# A nanobody against a Ryr domain

The target is a ryanodine receptor Ryr domain-containing protein, possibly just one domain of it.

Target sequence: MNQNIELIAKVCHSVNKAYCESINDFSQVDWEDAPEWQVDSAINGVKYHLENDVTPEQSHESWLKQKLEEGWVYGKEKDAELKTHPCIMRYDELPKRQQAKDKLFKSVVDSFKGQQHV

The binder is a 118-residue nanobody, numbered sequentially rather than by an antibody scheme.

Starting sequence: QVQLQESGGGLVQAGGSLRLSCAASGTDFEYNVMGWYRQAPGKERELVAGIGGLGGTDYADSVKSRFTISRDNAKNTVYLQMNSLKPEDTAVYYCAAGMPFMDYYDYWGQGTQVTVSS

Predicted starting complex, target first:
Amino acid sequence: MNQNIELIAKVCHSVNKAYCESINDFSQVDWEDAPEWQVDSAINGVKYHLENDVTPEQSHESWLKQKLEEGWVYGKEKDAELKTHPCIMRYDELPKRQQAKDKLFKSVVDSFKGQQHV
Amino acid sequence: QVQLQESGGGLVQAGGSLRLSCAASGTDFEYNVMGWYRQAPGKERELVAGIGGLGGTDYADSVKSRFTISRDNAKNTVYLQMNSLKPEDTAVYYCAAGMPFMDYYDYWGQGTQVTVSS
């Protein structure tokens, strides 16, 4: 059980790294070199998607609703004092690069959810 | 609605200890990446420590070995144990929460003042 979740997380990490490289982002290390915090984050992200059927759009819109209620506005830089954030916009207005990472993660996890029937 | 409430700040002599707490509500806390940031007057806010939902930790070099981050998922609470405090640790300390699979979700507490006298 836990081995399967860790394997899924490794796949998610590898897919994200490959995607980042396709858009000239070489900042991601191999899974074996990833810091403990990042490994933890990936494994827990897999658990979240296995236990919940929440799309990236749903997560974003929920976050956005709260930020708007708290008085946050769009700004090029994150600034908690000014309450600005670059992602204060509807999900479909986010850059495609941003949307792609979230969709890829969920798609990998979802491919393992429905494997029982032939 | 995600809400974060810090507590445990105060005035302490150099060499002393404090334990900060951050109570979270309105979120699936066990999946959150939690962190402590600090901001001294005239300085930018900086990461102090982070902890993933499975307990993976990371620390700023300036606090490594002196500070310990921990979490209690049953109480939806993250802690920062600060030992061997120095005057340069004086700052407002902020609790933050994010989702493990998205790099733009940030929720912030109101902050708690820590003042270390020489």

The site is mostly helical. The binder's CDR1 and CDR2 meet the target stretch from W37 to E51, while CDR3 also reaches target H60, W63 and Q66 and nearby loops.

Every structure and every effect on binding described here comes from computation, with no experiment behind it. Each candidate is built from, and compared with, the best design so far, called the parent.

## CDR3 and CDR1 along the helices

The first candidate is F101W/Y104D, both in CDR3. Binder F101 packs against target Y48, H49 and F105, while Y104 lies against target H60, H85, C87 and Q98, hydrogen bonding to the first two. Predicted affinity is higher, and the pair is kept. W101 touches target F105 and makes a backbone hydrogen bond to S41; D104 bonds to target H85 and Q98. A broader ring may fill the space better, but neither change can be credited alone.

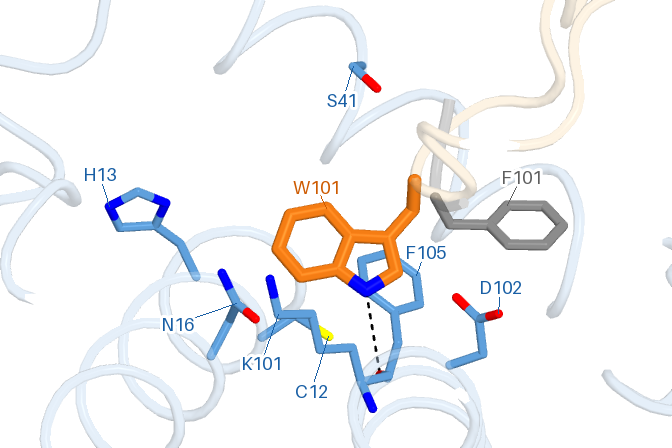
F101W near target S41, D102 and F105, with the old side chain gray, the new one orange and target residues blue. Each close-up shows one of several predicted models, with close polar atoms joined by dashes; the text follows the consensus of the predictions, so the two can differ.

E30K reverses a charge in CDR1, where binder E30 sits close to the equally negative target E51. The change is predicted to be advantageous and joins the parent. Binder K30 and Y31 both gain backbone hydrogen bonds to target N44. Relief of repulsion is the likely reason, since no salt bridge appears in this model.

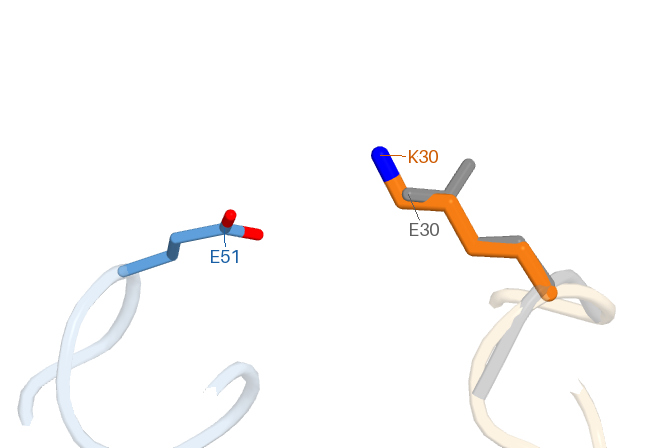
E30K beside target E51.

P100F replaces a CDR3 proline that rests on target S41, N44 and G45, with a backbone hydrogen bond to S41. It is expected to hurt. The phenylalanine adds target Y48 to those neighbors, but the S41 bond goes, as do binder Y31's bond to target N44 and W101's contact with target H49. A bulky ring here probably displaces the residues around it.

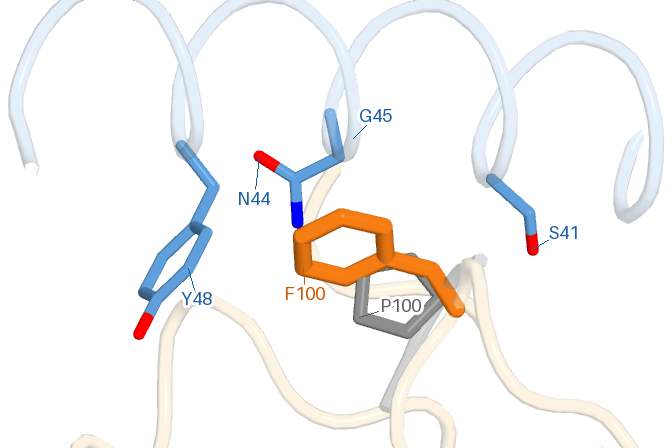
P100F with target S41, N44, G45 and Y48.

W101I alters the next binder residue, which in this parent spans target G45, Y48, H49 and F105. The candidate is inferior by the score. Isoleucine only grazes target D102, and binder M102 loses its own contact there. A short, branched side chain apparently cannot cover the surface that an aromatic ring does.

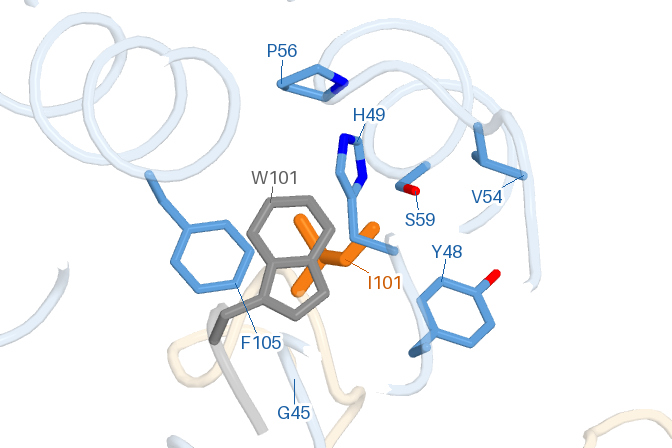
W101I with target G45, Y48, H49 and F105.

## Around target D40, W63 and E51

G56T adds a side chain in CDR2, where the glycine offers only a backbone hydrogen bond to target D40. It is expected to help and is carried forward. Threonine keeps that bond, adds another to D40 and packs against target E36, W37 and D40. Its hydroxyl and methyl groups plausibly suit a patch that is both acidic and aromatic. Elsewhere, binder K30 trades its bond to target N44 for a salt bridge with E51.

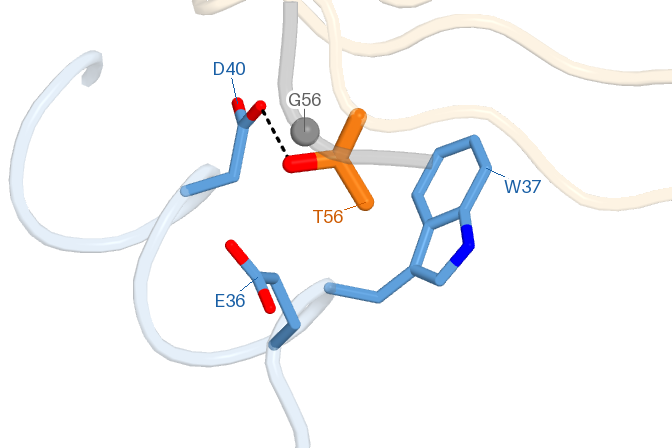
G56T with target E36, W37 and D40.

Y107A removes a CDR3 ring that lies against target W63 and Q66. This is predicted to be severely damaging, and the binder can no longer be placed with confidence. There are no new contacts to read, but the ring likely anchors this end of the loop.

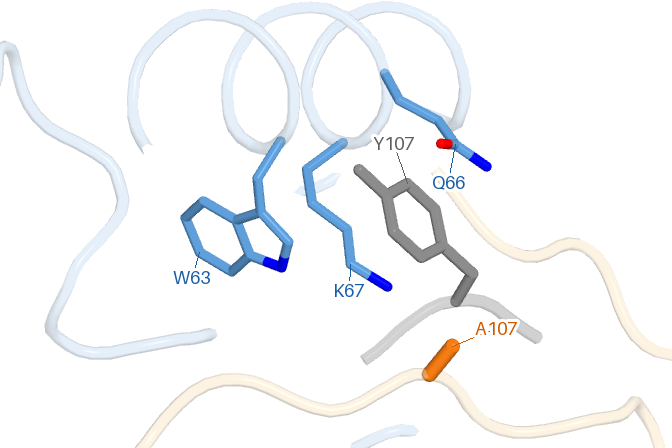
Y107A with target W63, Q66 and K67.

Y31H/G53E/Y105W involves all three CDRs. Binder Y31 packs on target K47 and Y48 and bonds to N44 and E51. G53 makes a backbone hydrogen bond to target D40, and Y105 lies against target H60 and W63, bonding to H60 and Q98. Predicted affinity is far lower, with no reliable model of the complex. A glutamate beside target D40 could be repelled, though any of the three changes may be responsible.

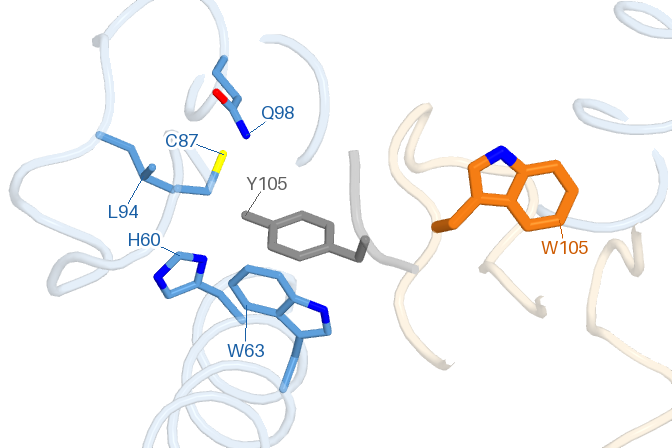
Y105W, laid onto the parent's pose, with target H60, W63 and Q98.

K30Y exchanges the binder lysine that pairs with target E51 for an uncharged ring. The candidate is greatly inferior by the score, and its placement is uncertain. Tyrosine cannot form the salt bridge, and its bulk may fit poorly too. A preference for positive charge would explain lysine outscoring both glutamate and tyrosine.

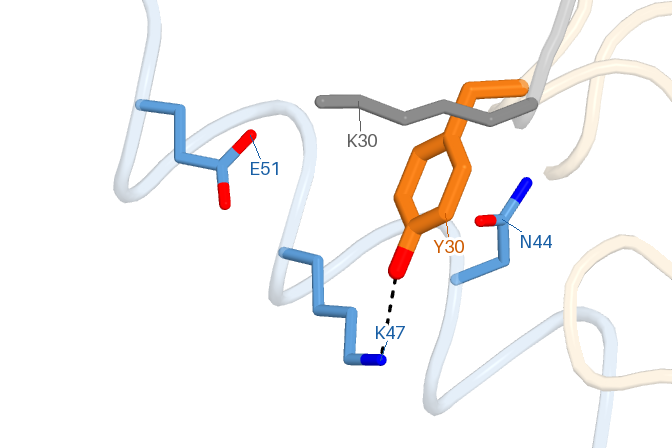
K30Y with target N44, K47 and E51.

G53K/L54H/T57W reworks CDR2. Binder G53 and L54 both make backbone hydrogen bonds to target D40, L54 packs against D40 and I43, and T57 has no consistent partner. The combination is expected to hurt badly and yields no dependable binding geometry. Larger side chains may crowd this close backbone approach, even when one carries a charge complementary to target D40.

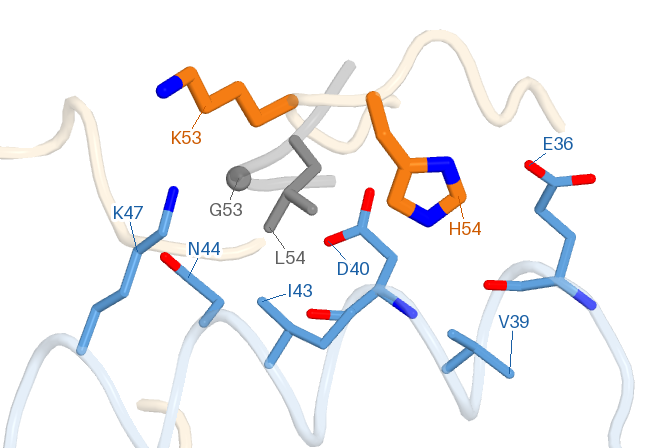
L54H and G53K, laid onto the parent's pose, with target D40, I43 and N44.

## The H60 and W63 surface and the CDR2 contacts

Y105L removes the CDR3 tyrosine that packs on target H60 and W63 and hydrogen bonds to H60 and Q98. It is predicted to be tolerated, with no clear gain, so the parent keeps tyrosine. Leucine preserves the packing without either bond, while binder W101 picks up a bond to target H49. Hydrophobic cover seems to matter more here than the hydroxyl.

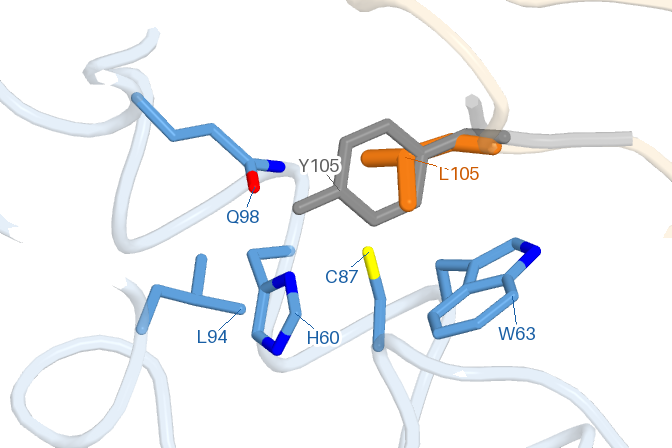
Y105L with target H60, W63 and Q98.

T56V/Y107H changes two separate contacts: binder T56 against target E36, W37 and D40, and binder Y107 against target W63 and Q66. Predicted affinity is much lower, and no trustworthy arrangement emerges. Valine lacks threonine's hydroxyl, and histidine offers a smaller, more polar ring. Either loss could matter.

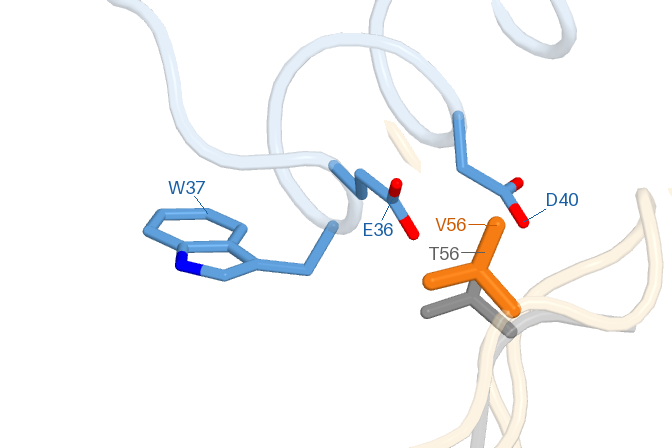
T56V with target E36, W37 and D40.

L54F/M102L alters two hydrophobic binder residues. L54 sits against target D40 and I43, while M102 reaches target P56, S59 and D102. The pair is predicted to be highly damaging and leaves the binder's position unresolved. A rigid ring or a shorter, branched chain may be the wrong shape, but their effects cannot be separated.

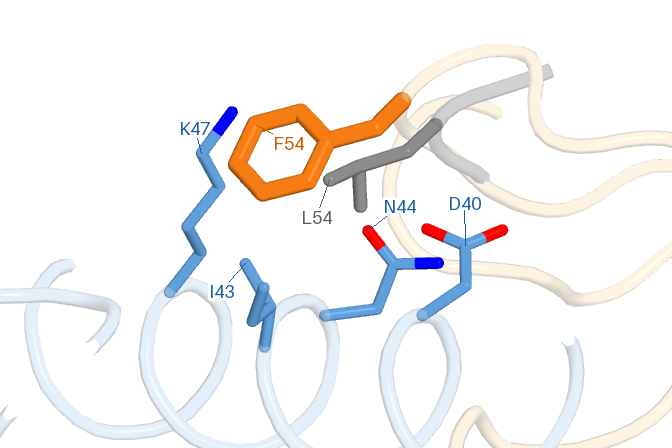
L54F with target D40, I43, N44 and K47.

Y31F/T56G/M102R replaces binder Y31, which bonds to target E51 and N44; T56, which grips target D40; and M102, which touches target P56, S59 and D102. The candidate is far inferior by the score. F31 still packs on target K47 and Y48 but loses the E51 hydrogen bond, and G56 retains only its backbone bond. R102 forms a salt bridge with target D102 while leaving P56 and S59. Giving up the earlier threonine gain probably contributes, and the new ion pair does not rescue the combination.

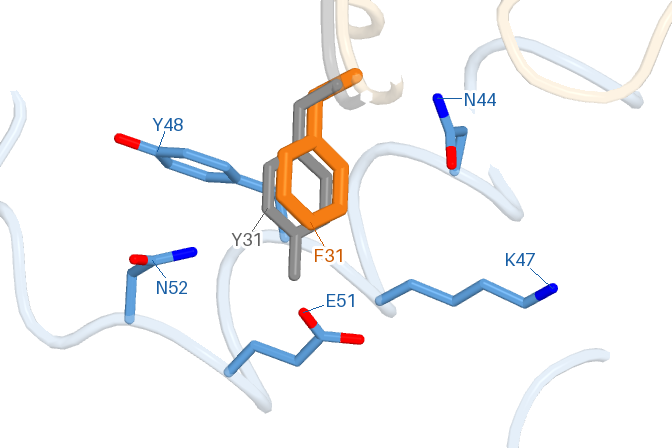
Y31F with target N44, K47, Y48 and E51.

L54Y changes only the CDR2 leucine that packs on target D40 and I43. It is expected to hurt substantially. Tyrosine touches target I43 and hydrogen bonds to K47, but loses both the packing and the backbone bond at D40. CDR3 contacts with target P56, C87 and D102 also disappear. A ring may pull CDR2 out of position, which would fit the histidine and phenylalanine candidates too.

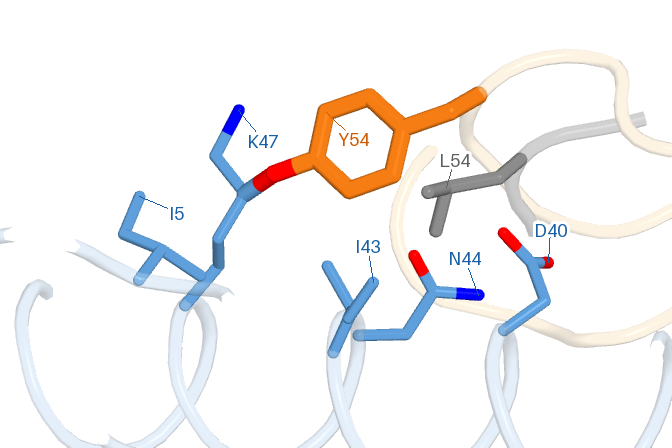
L54Y with target D40, I43 and K47.

## The end of CDR1 and the span of CDR3

V33D puts an acid where binder V33 touches target W37. Predicted affinity is about unchanged, and the parent stays. Aspartate hydrogen bonds to target S41 but sits near the negative D40, and binder K30 loses its salt bridge with target E51. The gains and losses may simply cancel.

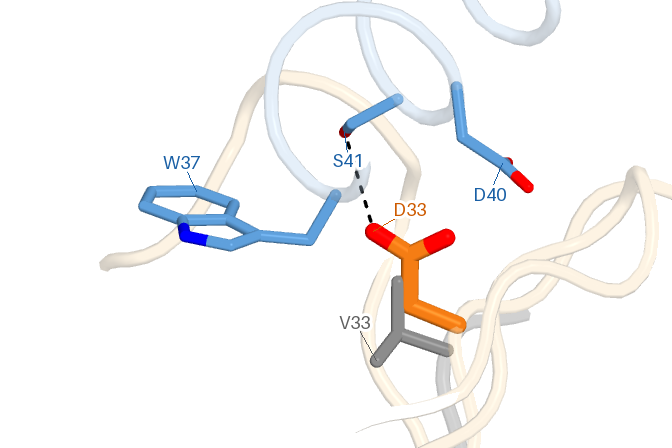
V33D with target W37, D40 and S41.

G53K/Y105F/Y107F adds a lysine where binder G53 bonds to target D40, and removes the hydroxyls of Y105, against target H60 and W63, and Y107, against target W63 and Q66. It is predicted to be very damaging, with no credible docked structure. Since leucine is tolerated at binder position 105, suspicion falls more on the other two changes. Every candidate that replaces G53 scores poorly, although none does so in isolation.

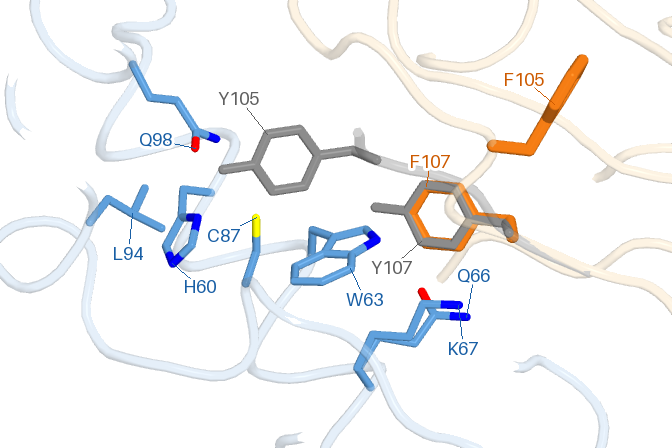
Y105F and Y107F, laid onto the parent's pose, with target H60, W63, Q66 and Q98.

G98A/P100G/Y107W lies wholly in CDR3. Binder G98 has no regular target contact, P100 rests on target S41 and N44 with a backbone bond to S41, and Y107 packs on target W63 and Q66. The candidate is superior by the score and becomes the parent. A98 still has no steady partner, G100 only brushes target S41, and W107 packs on target W63 and hydrogen bonds to Q66. Binder W101 gains contact with target N44. The larger ring at 107 and extra room at 100 are plausible contributors, but neither is tested alone.

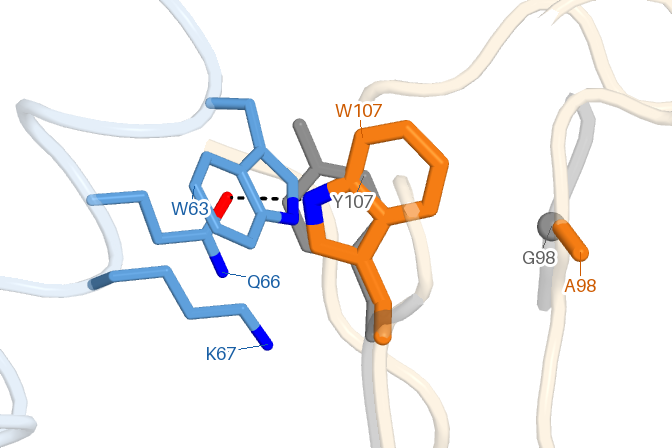
Y107W and G98A with target W63, Q66 and K67.

## The assembled interface

The best design carries E30K/G56T/G98A/P100G/F101W/Y104D/Y107W. Its predicted affinity is far higher than that of the starting nanobody, and its interface is modelled with confidence.

Final sequence: QVQLQESGGGLVQAGGSLRLSCAASGTDFKYNVMGWYRQAPGKERELVAGIGGLGTTDYADSVKSRFTISRDNAKNTVYLQMNSLKPEDTAVYYCAAAMGWMDDYDWWGQGTQVTVSS

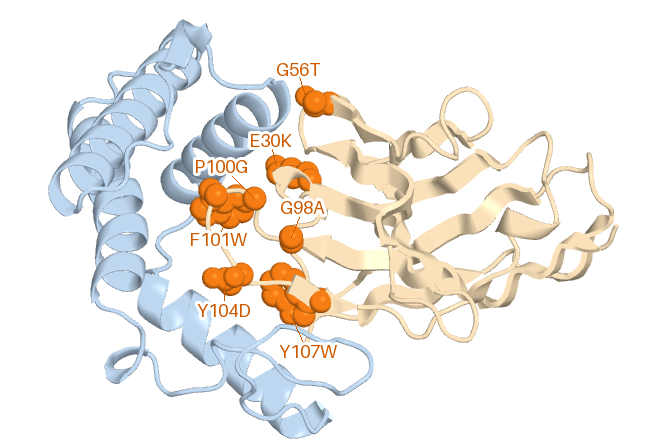
The final complex, with the target pale blue, the binder pale orange and side chains that differ from the start as orange spheres.

## What this target wants

The predictions favor large aromatics at two CDR3 positions: binder 101, over target G45, Y48 and F105, and binder 107, against target W63. Tryptophan occupies both in the best design. Binder 105 can cover target H60 and W63 with either tyrosine or leucine. Aspartate at binder 104 pairs with target K78 in the final model, though its separate value is untested.

Around target D40, the predictions favor a compact CDR2, with leucine at 54, threonine at 56 and probably glycine at 53. Near target E51, they favor lysine at binder 30. Binder Y31 and M102 are sensible to retain, although they are only ever replaced in combinations.

The changes to avoid are rings at binder 54, bulk at 100, glutamate or tyrosine at 30, and small aliphatic side chains at 101 or 107. In these models, a new hydrogen bond or salt bridge is no guarantee of a gain when existing contacts are lost to make it.